Mutating a nanobody against bacterial peptide deformylase

A helical leucine stood out at this site on bacterial peptide deformylase, because both CDR1 and CDR2 of the starting nanobody rested against it.

Target sequence: MYLIHRPSERYPQAPEMDPTLMINPSFEPLSETQEKDWEGCLSIPGIRAKVPRYTQIKVSYTDTLGKLVEQTLDGFVARVFQHEYDHLDGLVYLDRVENNRDIISEQEFAKE

Starting nanobody: EVQLVESGGGLVQAGGSLRLSCVASGITLRDQILAWYRQPPGNERDWVATIYREFPGYADSVKGRFTVSRDNAKNTLYLQMNSLEPEDTATYYCWDYQNDIWGQGTLVTVSS

Structure prediction before any mutation:
Amino acid sequence: MYLIHRPSERYPQAPEMDPTLMINPSFEPLSETQEKDWEGCLSIPGIRAKVPRYTQIKVSYTDTLGKLVEQTLDGFVARVFQHEYDHLDGLVYLDRVENNRDIISEQEFAKE
Amino acid sequence: EVQLVESGGGLVQAGGSLRLSCVASGITLRDQILAWYRQPPGNERDWVATIYREFPGYADSVKGRFTVSRDNAKNTLYLQMNSLEPEDTATYYCWDYQNDIWGQGTLVTVSS
């Protein structure tokens, strides 16, 4: 069971997102296009990193009424889904960093 | 068995310095996300610093005064604390994010 919602503490300029409870979620990329953008995690304070994520994905899950739902996510919402989905596999965003120059302190992140 | 053992705490005058050590056994610290937390007497545990690889992050209250580092050859995490203030009085704990393991703590008392 998996809740996706707007991560406003880490991303104060994030677009609006409705909280969604997902049962047995999965996704597949709709293209090979990936973009790097800044991510952070509340359980890992003080560090941010640029992480490549697929820009457009198709998500499948069962809702709280037992219905199968399929939807396309893109942009920031797709990034949030992929970030949170990794937690189901015991991964964090730092596991996906491509090189060390993509990692900075929270203090440096706040200056940008 | 994975263990983290802190040492280096003690009584120090305001303006003084201490270096805390956290020695790991049962794991190699090299690729771990490591942090220092502190618990002032009668208060909640507060985040102090995080380090991943060579990238540190610091709480605002200690930035510029504390330095977190790691010696991979000694499998040891350090916290260098300079310009200590009475408000720094606390039990200091090291934490390994991936294993969710805490040390026993080491007491730092800063007298005015």

All structures and effects on binding here are computed rather than measured, and may be mistaken. Numbering runs sequentially along each chain, not by an antibody scheme.

That leucine, the target's L94, formed a nonpolar surface with I44, I47, V92 and I103. The nanobody also made hydrogen bonds to the target's S43, N100 and Q107, and to the backbone of its P45.

1. I33M changed the CDR1 isoleucine that lay against the target's I44 and L94. Predicted binding was weaker, and the starting design remained the running best. The variant could not be placed reliably, so no contacts explain the loss, though a flexible methionine may fill this space less well than a branched side chain.

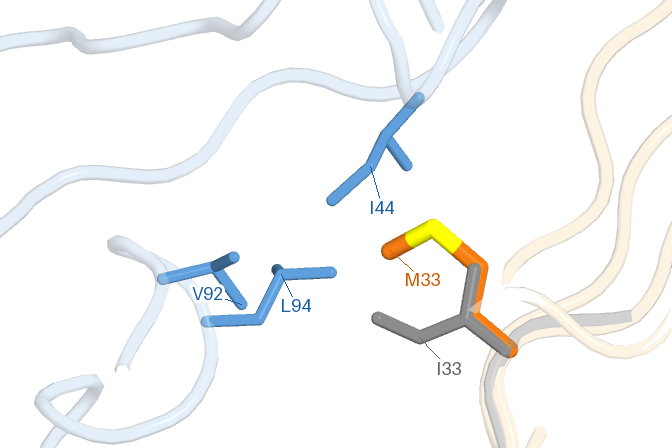
I33M overlaid on the earlier pose, with the old side chain gray, the new one orange, and target residues I44, V92 and L94 blue. Throughout, dashed lines are the polar contacts of just the one model drawn; a bond that most other predictions lack is treated as absent in the text.

2. Q98R replaced a CDR3 glutamine that had no consistent contact with the target. The modelled interface improved, and this became the running best. The arginine formed a salt bridge with the target's D95, probably because it had the reach and positive charge that glutamine lacked.

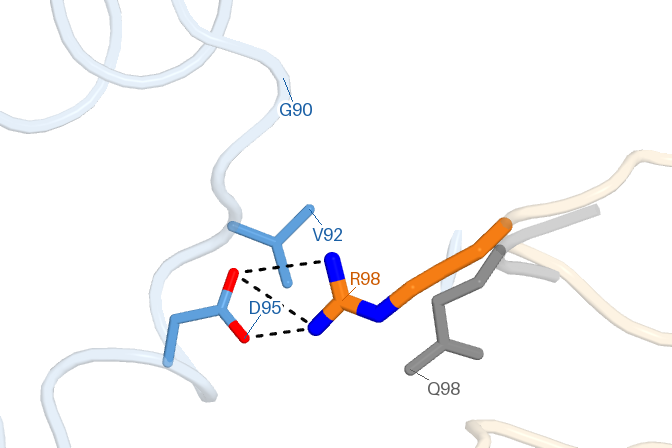
Q98R beside target residues G90, V92 and D95.

3. G57L added a side chain to a CDR2 glycine that grazed the target's G46 and I47. The variant was predicted to bind much more weakly and was dropped. No dependable binding pose emerged. With the two backbones close together, there was probably too little room for leucine.

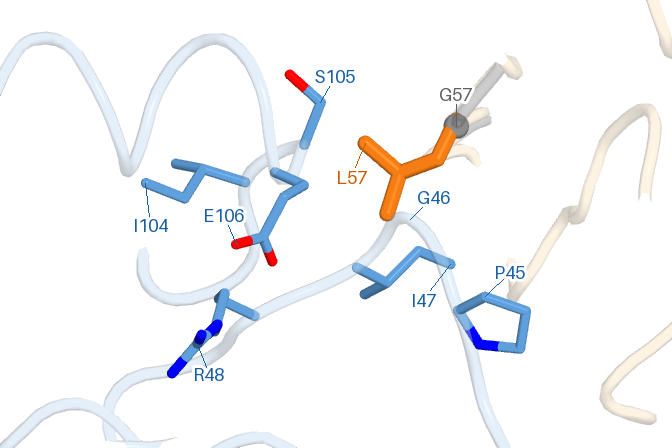
G57L overlaid on the earlier pose, near target residues G46, I47 and S105.

4. G57P put proline at the same glycine, next to the target's G46 and I47. Predicted binding was essentially unchanged, so glycine stayed. Proline packed against both residues, and the binder's Y52 gained a hydrogen bond to the target's L94 backbone. The binder's F55 shifted from target N100 toward I47 and I104, while its K63 lost target Q107. A compact ring apparently fitted, with gains and losses perhaps cancelling.

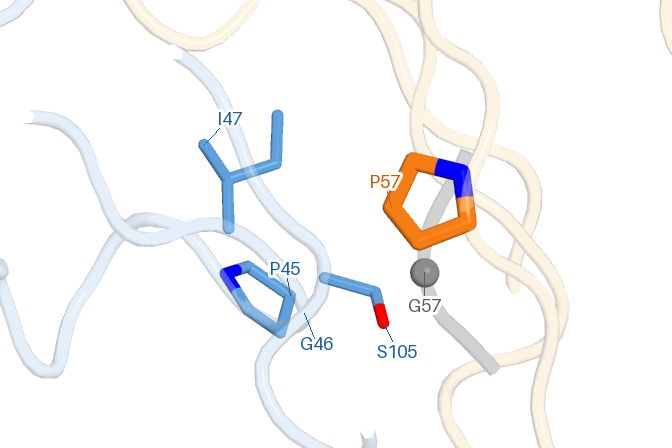
G57P with target residues P45, G46, I47 and S105.

5. Y52L removed the CDR2 aromatic ring that sat on the target's L94 and I103. The modelled interface deteriorated sharply, and tyrosine was kept. The complex was too uncertain to read contacts from, but leucine may be too short to cover the surface that the ring spanned.

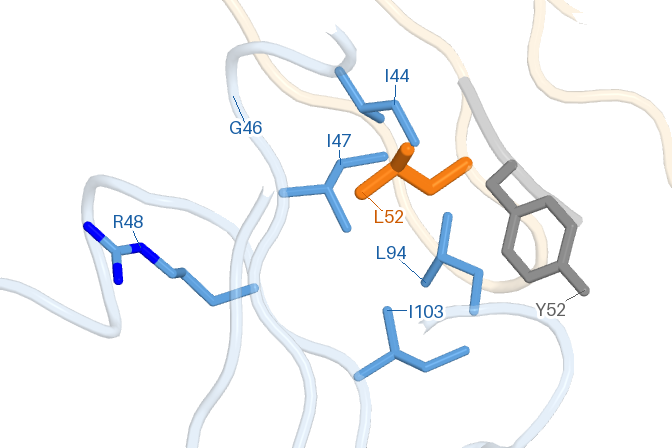
Y52L overlaid on the earlier pose, near target residues I47, L94 and I103.

6. Y97F took the hydroxyl off a CDR3 tyrosine lying against the target's S43, I44 and V92. This was expected neither to help nor to hurt, and the running best stood. Phenylalanine kept the same packing, and the binder's R98 gained a hydrogen bond to the target's G90 backbone. The hydroxyl seemed dispensable.

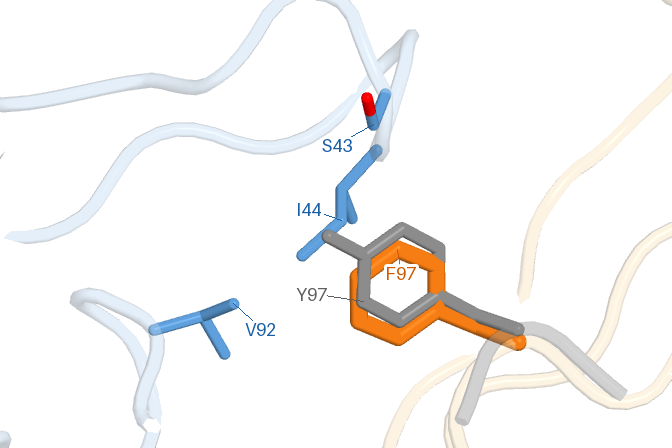
Y97F with target residues S43, I44 and V92.

7. T50I/Y52W/E54K altered CDR2. T50 had hydrogen bonded to the target's P45 backbone and touched I47, Y52 had covered target L94 and I103, and E54 had hydrogen bonded to target N100. The variant was expected to be a weaker binder and was set aside. Isoleucine packed against the target's I44, P45 and I47 without the hydrogen bond, tryptophan kept tyrosine's partners, and lysine only brushed N100. The lost polar contacts may have outweighed a new hydrogen bond from binder D60 to target Q107, but no single mutation can be blamed.

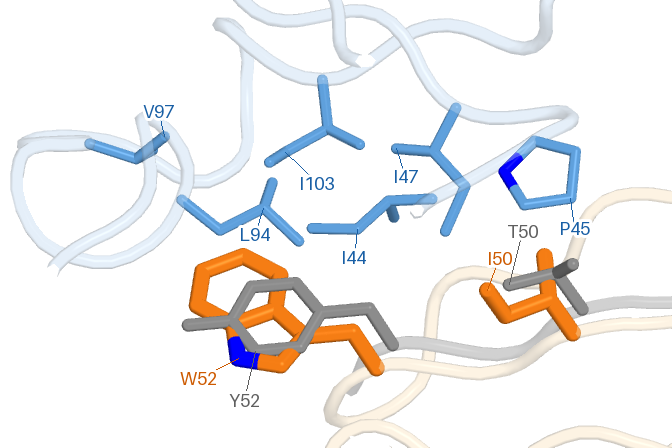
T50I and Y52W with target residues P45, I47, L94 and I103.

8. I33V shortened the isoleucine touching the target's I44 and L94 by one carbon. The mutation was expected to hurt and was not kept. Valine still met I44 but no longer reached L94, suggesting that it filled the space less completely.

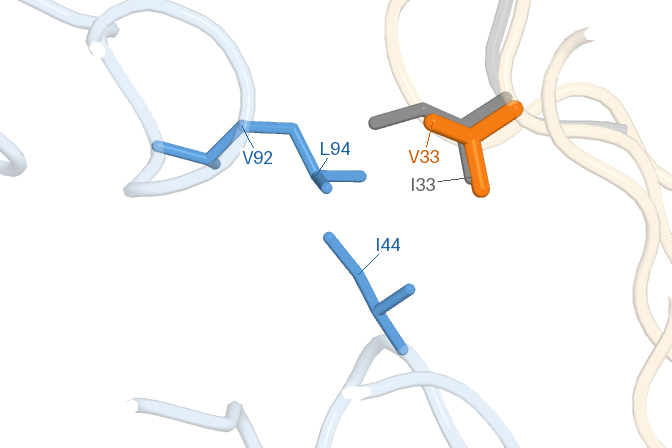
I33V with target residues I44, V92 and L94.

9. Y52D/P56F/G57M replaced the tyrosine on the target's L94 and I103, a proline skimming its S105, and the glycine beside its G46 and I47. Predicted binding was far weaker, leaving the running best unchanged. No trustworthy pose was found. A charge on a nonpolar patch and bulk at position 57 are both plausible causes, although this trial could not separate them from P56F.

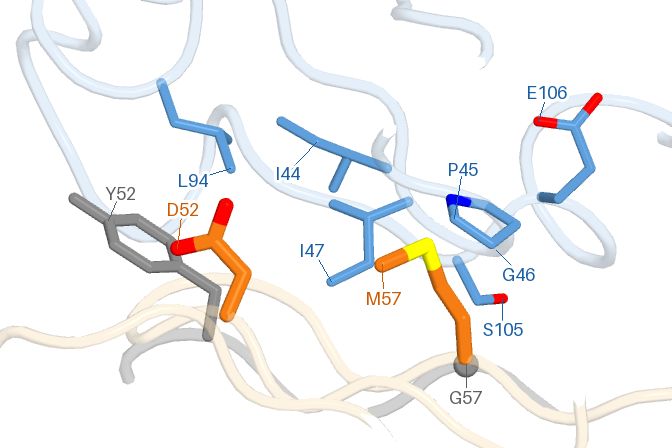
Y52D and G57M overlaid on the earlier pose, near target residues G46, I47 and L94.

10. F55L/Y97W/R98K changed the phenylalanine on the target's N100 and I103, the tyrosine on its S43, I44 and V92, and the arginine paired with its D95. The result was expected to be a much weaker binder and was discarded. Its placement was too uncertain to show why. Tryptophan might have been too large, or lysine a poorer partner for the aspartate.

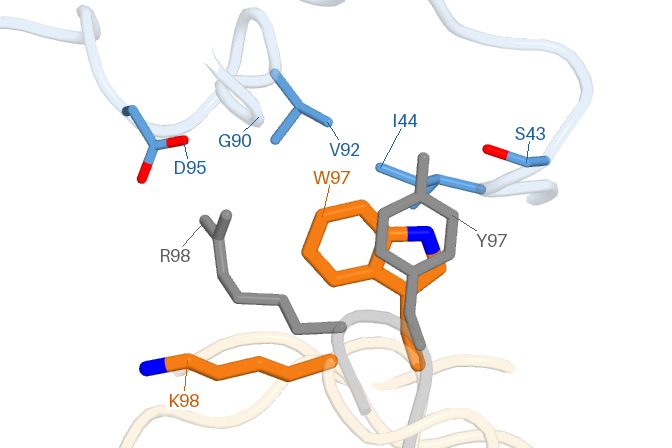
Y97W and R98K with target residues S43, I44, V92 and D95.

11. R53K/E54A/F55L changed the CDR2 residues around the target's N100. R53 and E54 had hydrogen bonded to it, and F55 had leaned on it and on target I103. Predicted binding stayed about level, and nothing was carried forward. Lysine kept a hydrogen bond to N100, alanine made no lasting contact, and leucine settled on the target's I47, I103 and I104. The new packing may have offset the loss of the glutamate's bond.

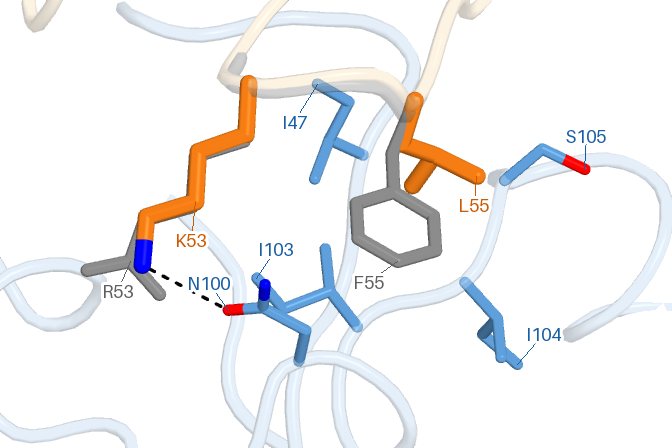
F55L and R53K with target residues I47, N100, I103 and I104.

12. I33L swapped the isoleucine against the target's I44 and L94 for its isomer. The modelled interface deteriorated, so isoleucine stayed. Leucine touched the same residues, and the contacts therefore do not explain the result. Together with methionine and valine, it suggested that exact shape mattered here.

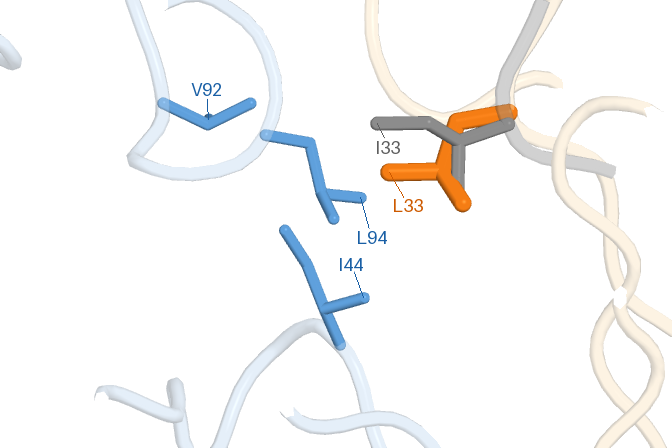
I33L with target residues I44, V92 and L94.

13. Q32R/P56A/Y97F changed a CDR1 glutamine with no stable target contact, the proline skimming target S105, and the tyrosine on target S43, I44 and V92. This variant was predicted to bind more tightly, and all three mutations entered the running best. Arginine found no steady partner, alanine lightly touched the target's I47, S105 and Q107, and phenylalanine packed as tyrosine had. These contacts offer no clear cause. Y97F alone had been neutral, which points to the other mutations or to the combination.

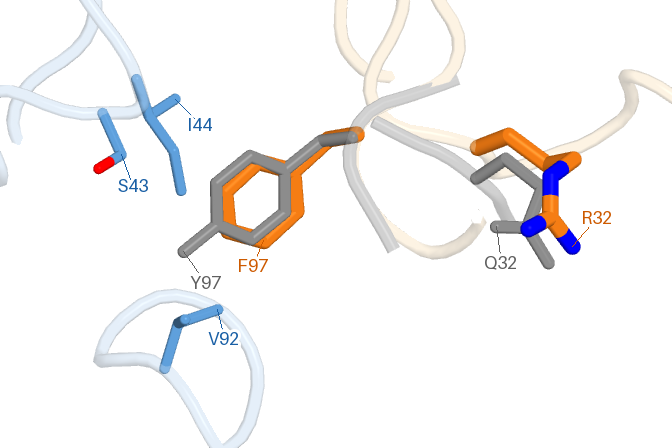
Y97F and Q32R with target residues S43, I44 and V92.

14. F55V put a small branched side chain in place of the ring on the target's N100 and I103. Predicted binding was stronger, making this the running best. Valine lay against the target's strand residues I47, I103, I104 and S105, while the binder's E54 lost its hydrogen bond to N100. A closer fit to the strands probably outweighed that loss. Leucine had made a similar shift in trial 11 without a net gain, though alongside other mutations.

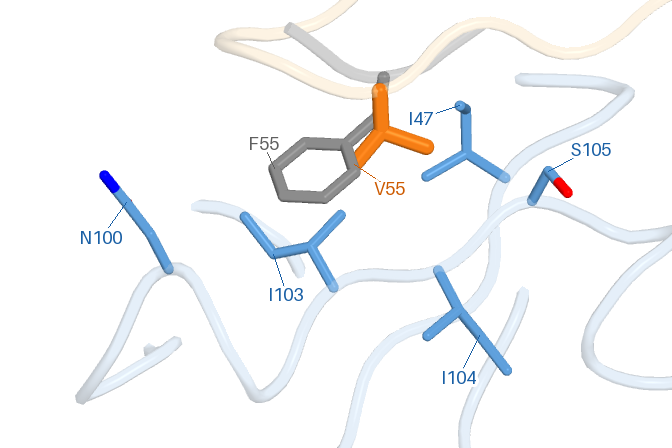
F55V with target residues I47, N100, I103, I104 and S105.

15. I33V/Y52F/F97Y changed the isoleucine on the target's I44 and L94, the tyrosine on its L94 and I103, and the phenylalanine now on its I44 and V92. The combination was expected to hurt and was not adopted. Each new side chain kept the same partners, and the binder's R53 gained packing against target I103, so the contacts leave the decline unexplained. I33V is a reasonable suspect, having been unfavorable alone.

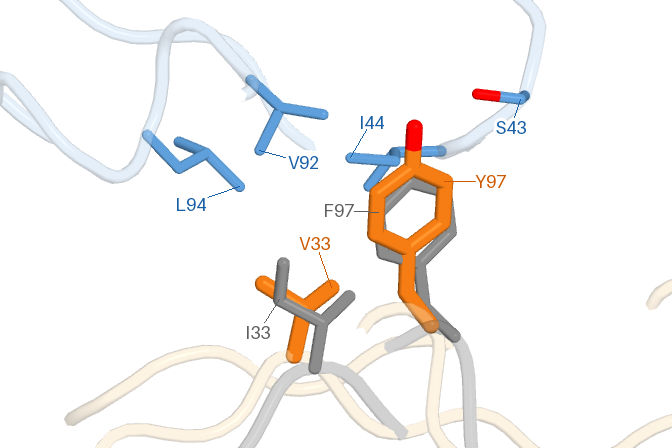
F97Y and I33V with target residues S43, I44, V92 and L94.

16. R98Y replaced the arginine that formed a salt bridge with the target's D95 and a hydrogen bond with its G90 backbone. The variant was predicted to bind more weakly, and arginine was retained. Tyrosine made no persistent contact, much like the original glutamine, which supports the idea that this position benefits from a long, positive side chain.

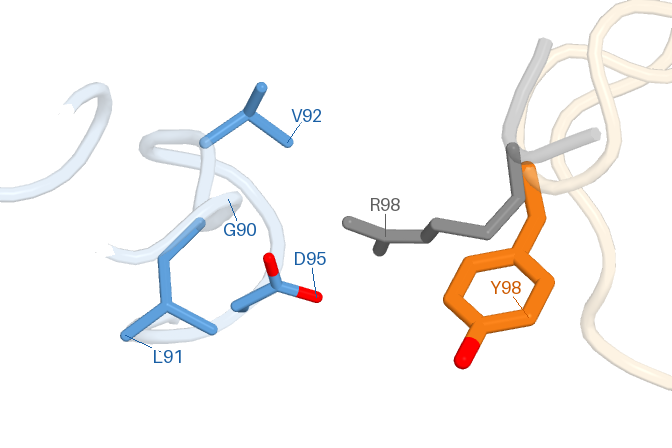
R98Y with target residues G90, L91, V92 and D95.

The best design overall came from trial 14 and carried Q32R/F55V/P56A/Y97F/Q98R. It was expected to be a much stronger binder than the starting nanobody, and its interface was modelled with confidence.

Final sequence: EVQLVESGGGLVQAGGSLRLSCVASGITLRDRILAWYRQPPGNERDWVATIYREVAGYADSVKGRFTVSRDNAKNTLYLQMNSLEPEDTATYYCWDFRNDIWGQGTLVTVSS

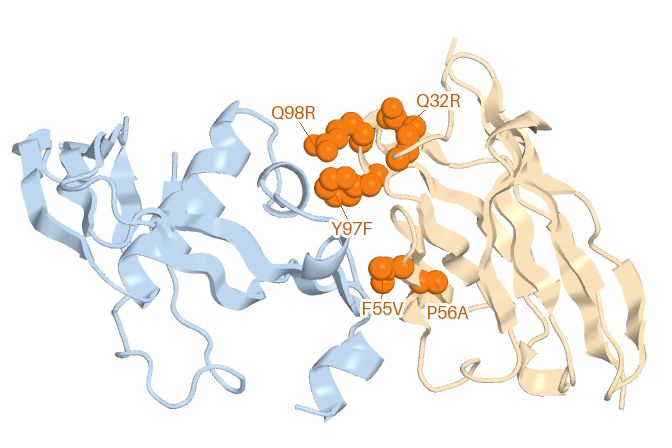
The whole final complex, with the target pale blue, the binder pale orange, and side chains that differ from the start as orange spheres.

The predictions favored a closely fitted nonpolar center with polar contacts around it. In the center, they preferred isoleucine at binder position 33 against target I44 and L94, tyrosine at 52 across target L94 and I103, and valine at 55 against the target's strands. Phenylalanine or tyrosine suited position 97, over target I44 and V92. At the edge, they favored arginine at 98, paired with target D95.

The final binder also kept hydrogen bonds from T50 to the target's P45 backbone and from R53 to its N100, with framework W47 on target P45 and G46 and framework K63 on target Q107. None of these was tested alone. The predictions argued against even conservative swaps at 33, losing the ring at 52, bulky side chains at 57, and giving up the arginine at 98.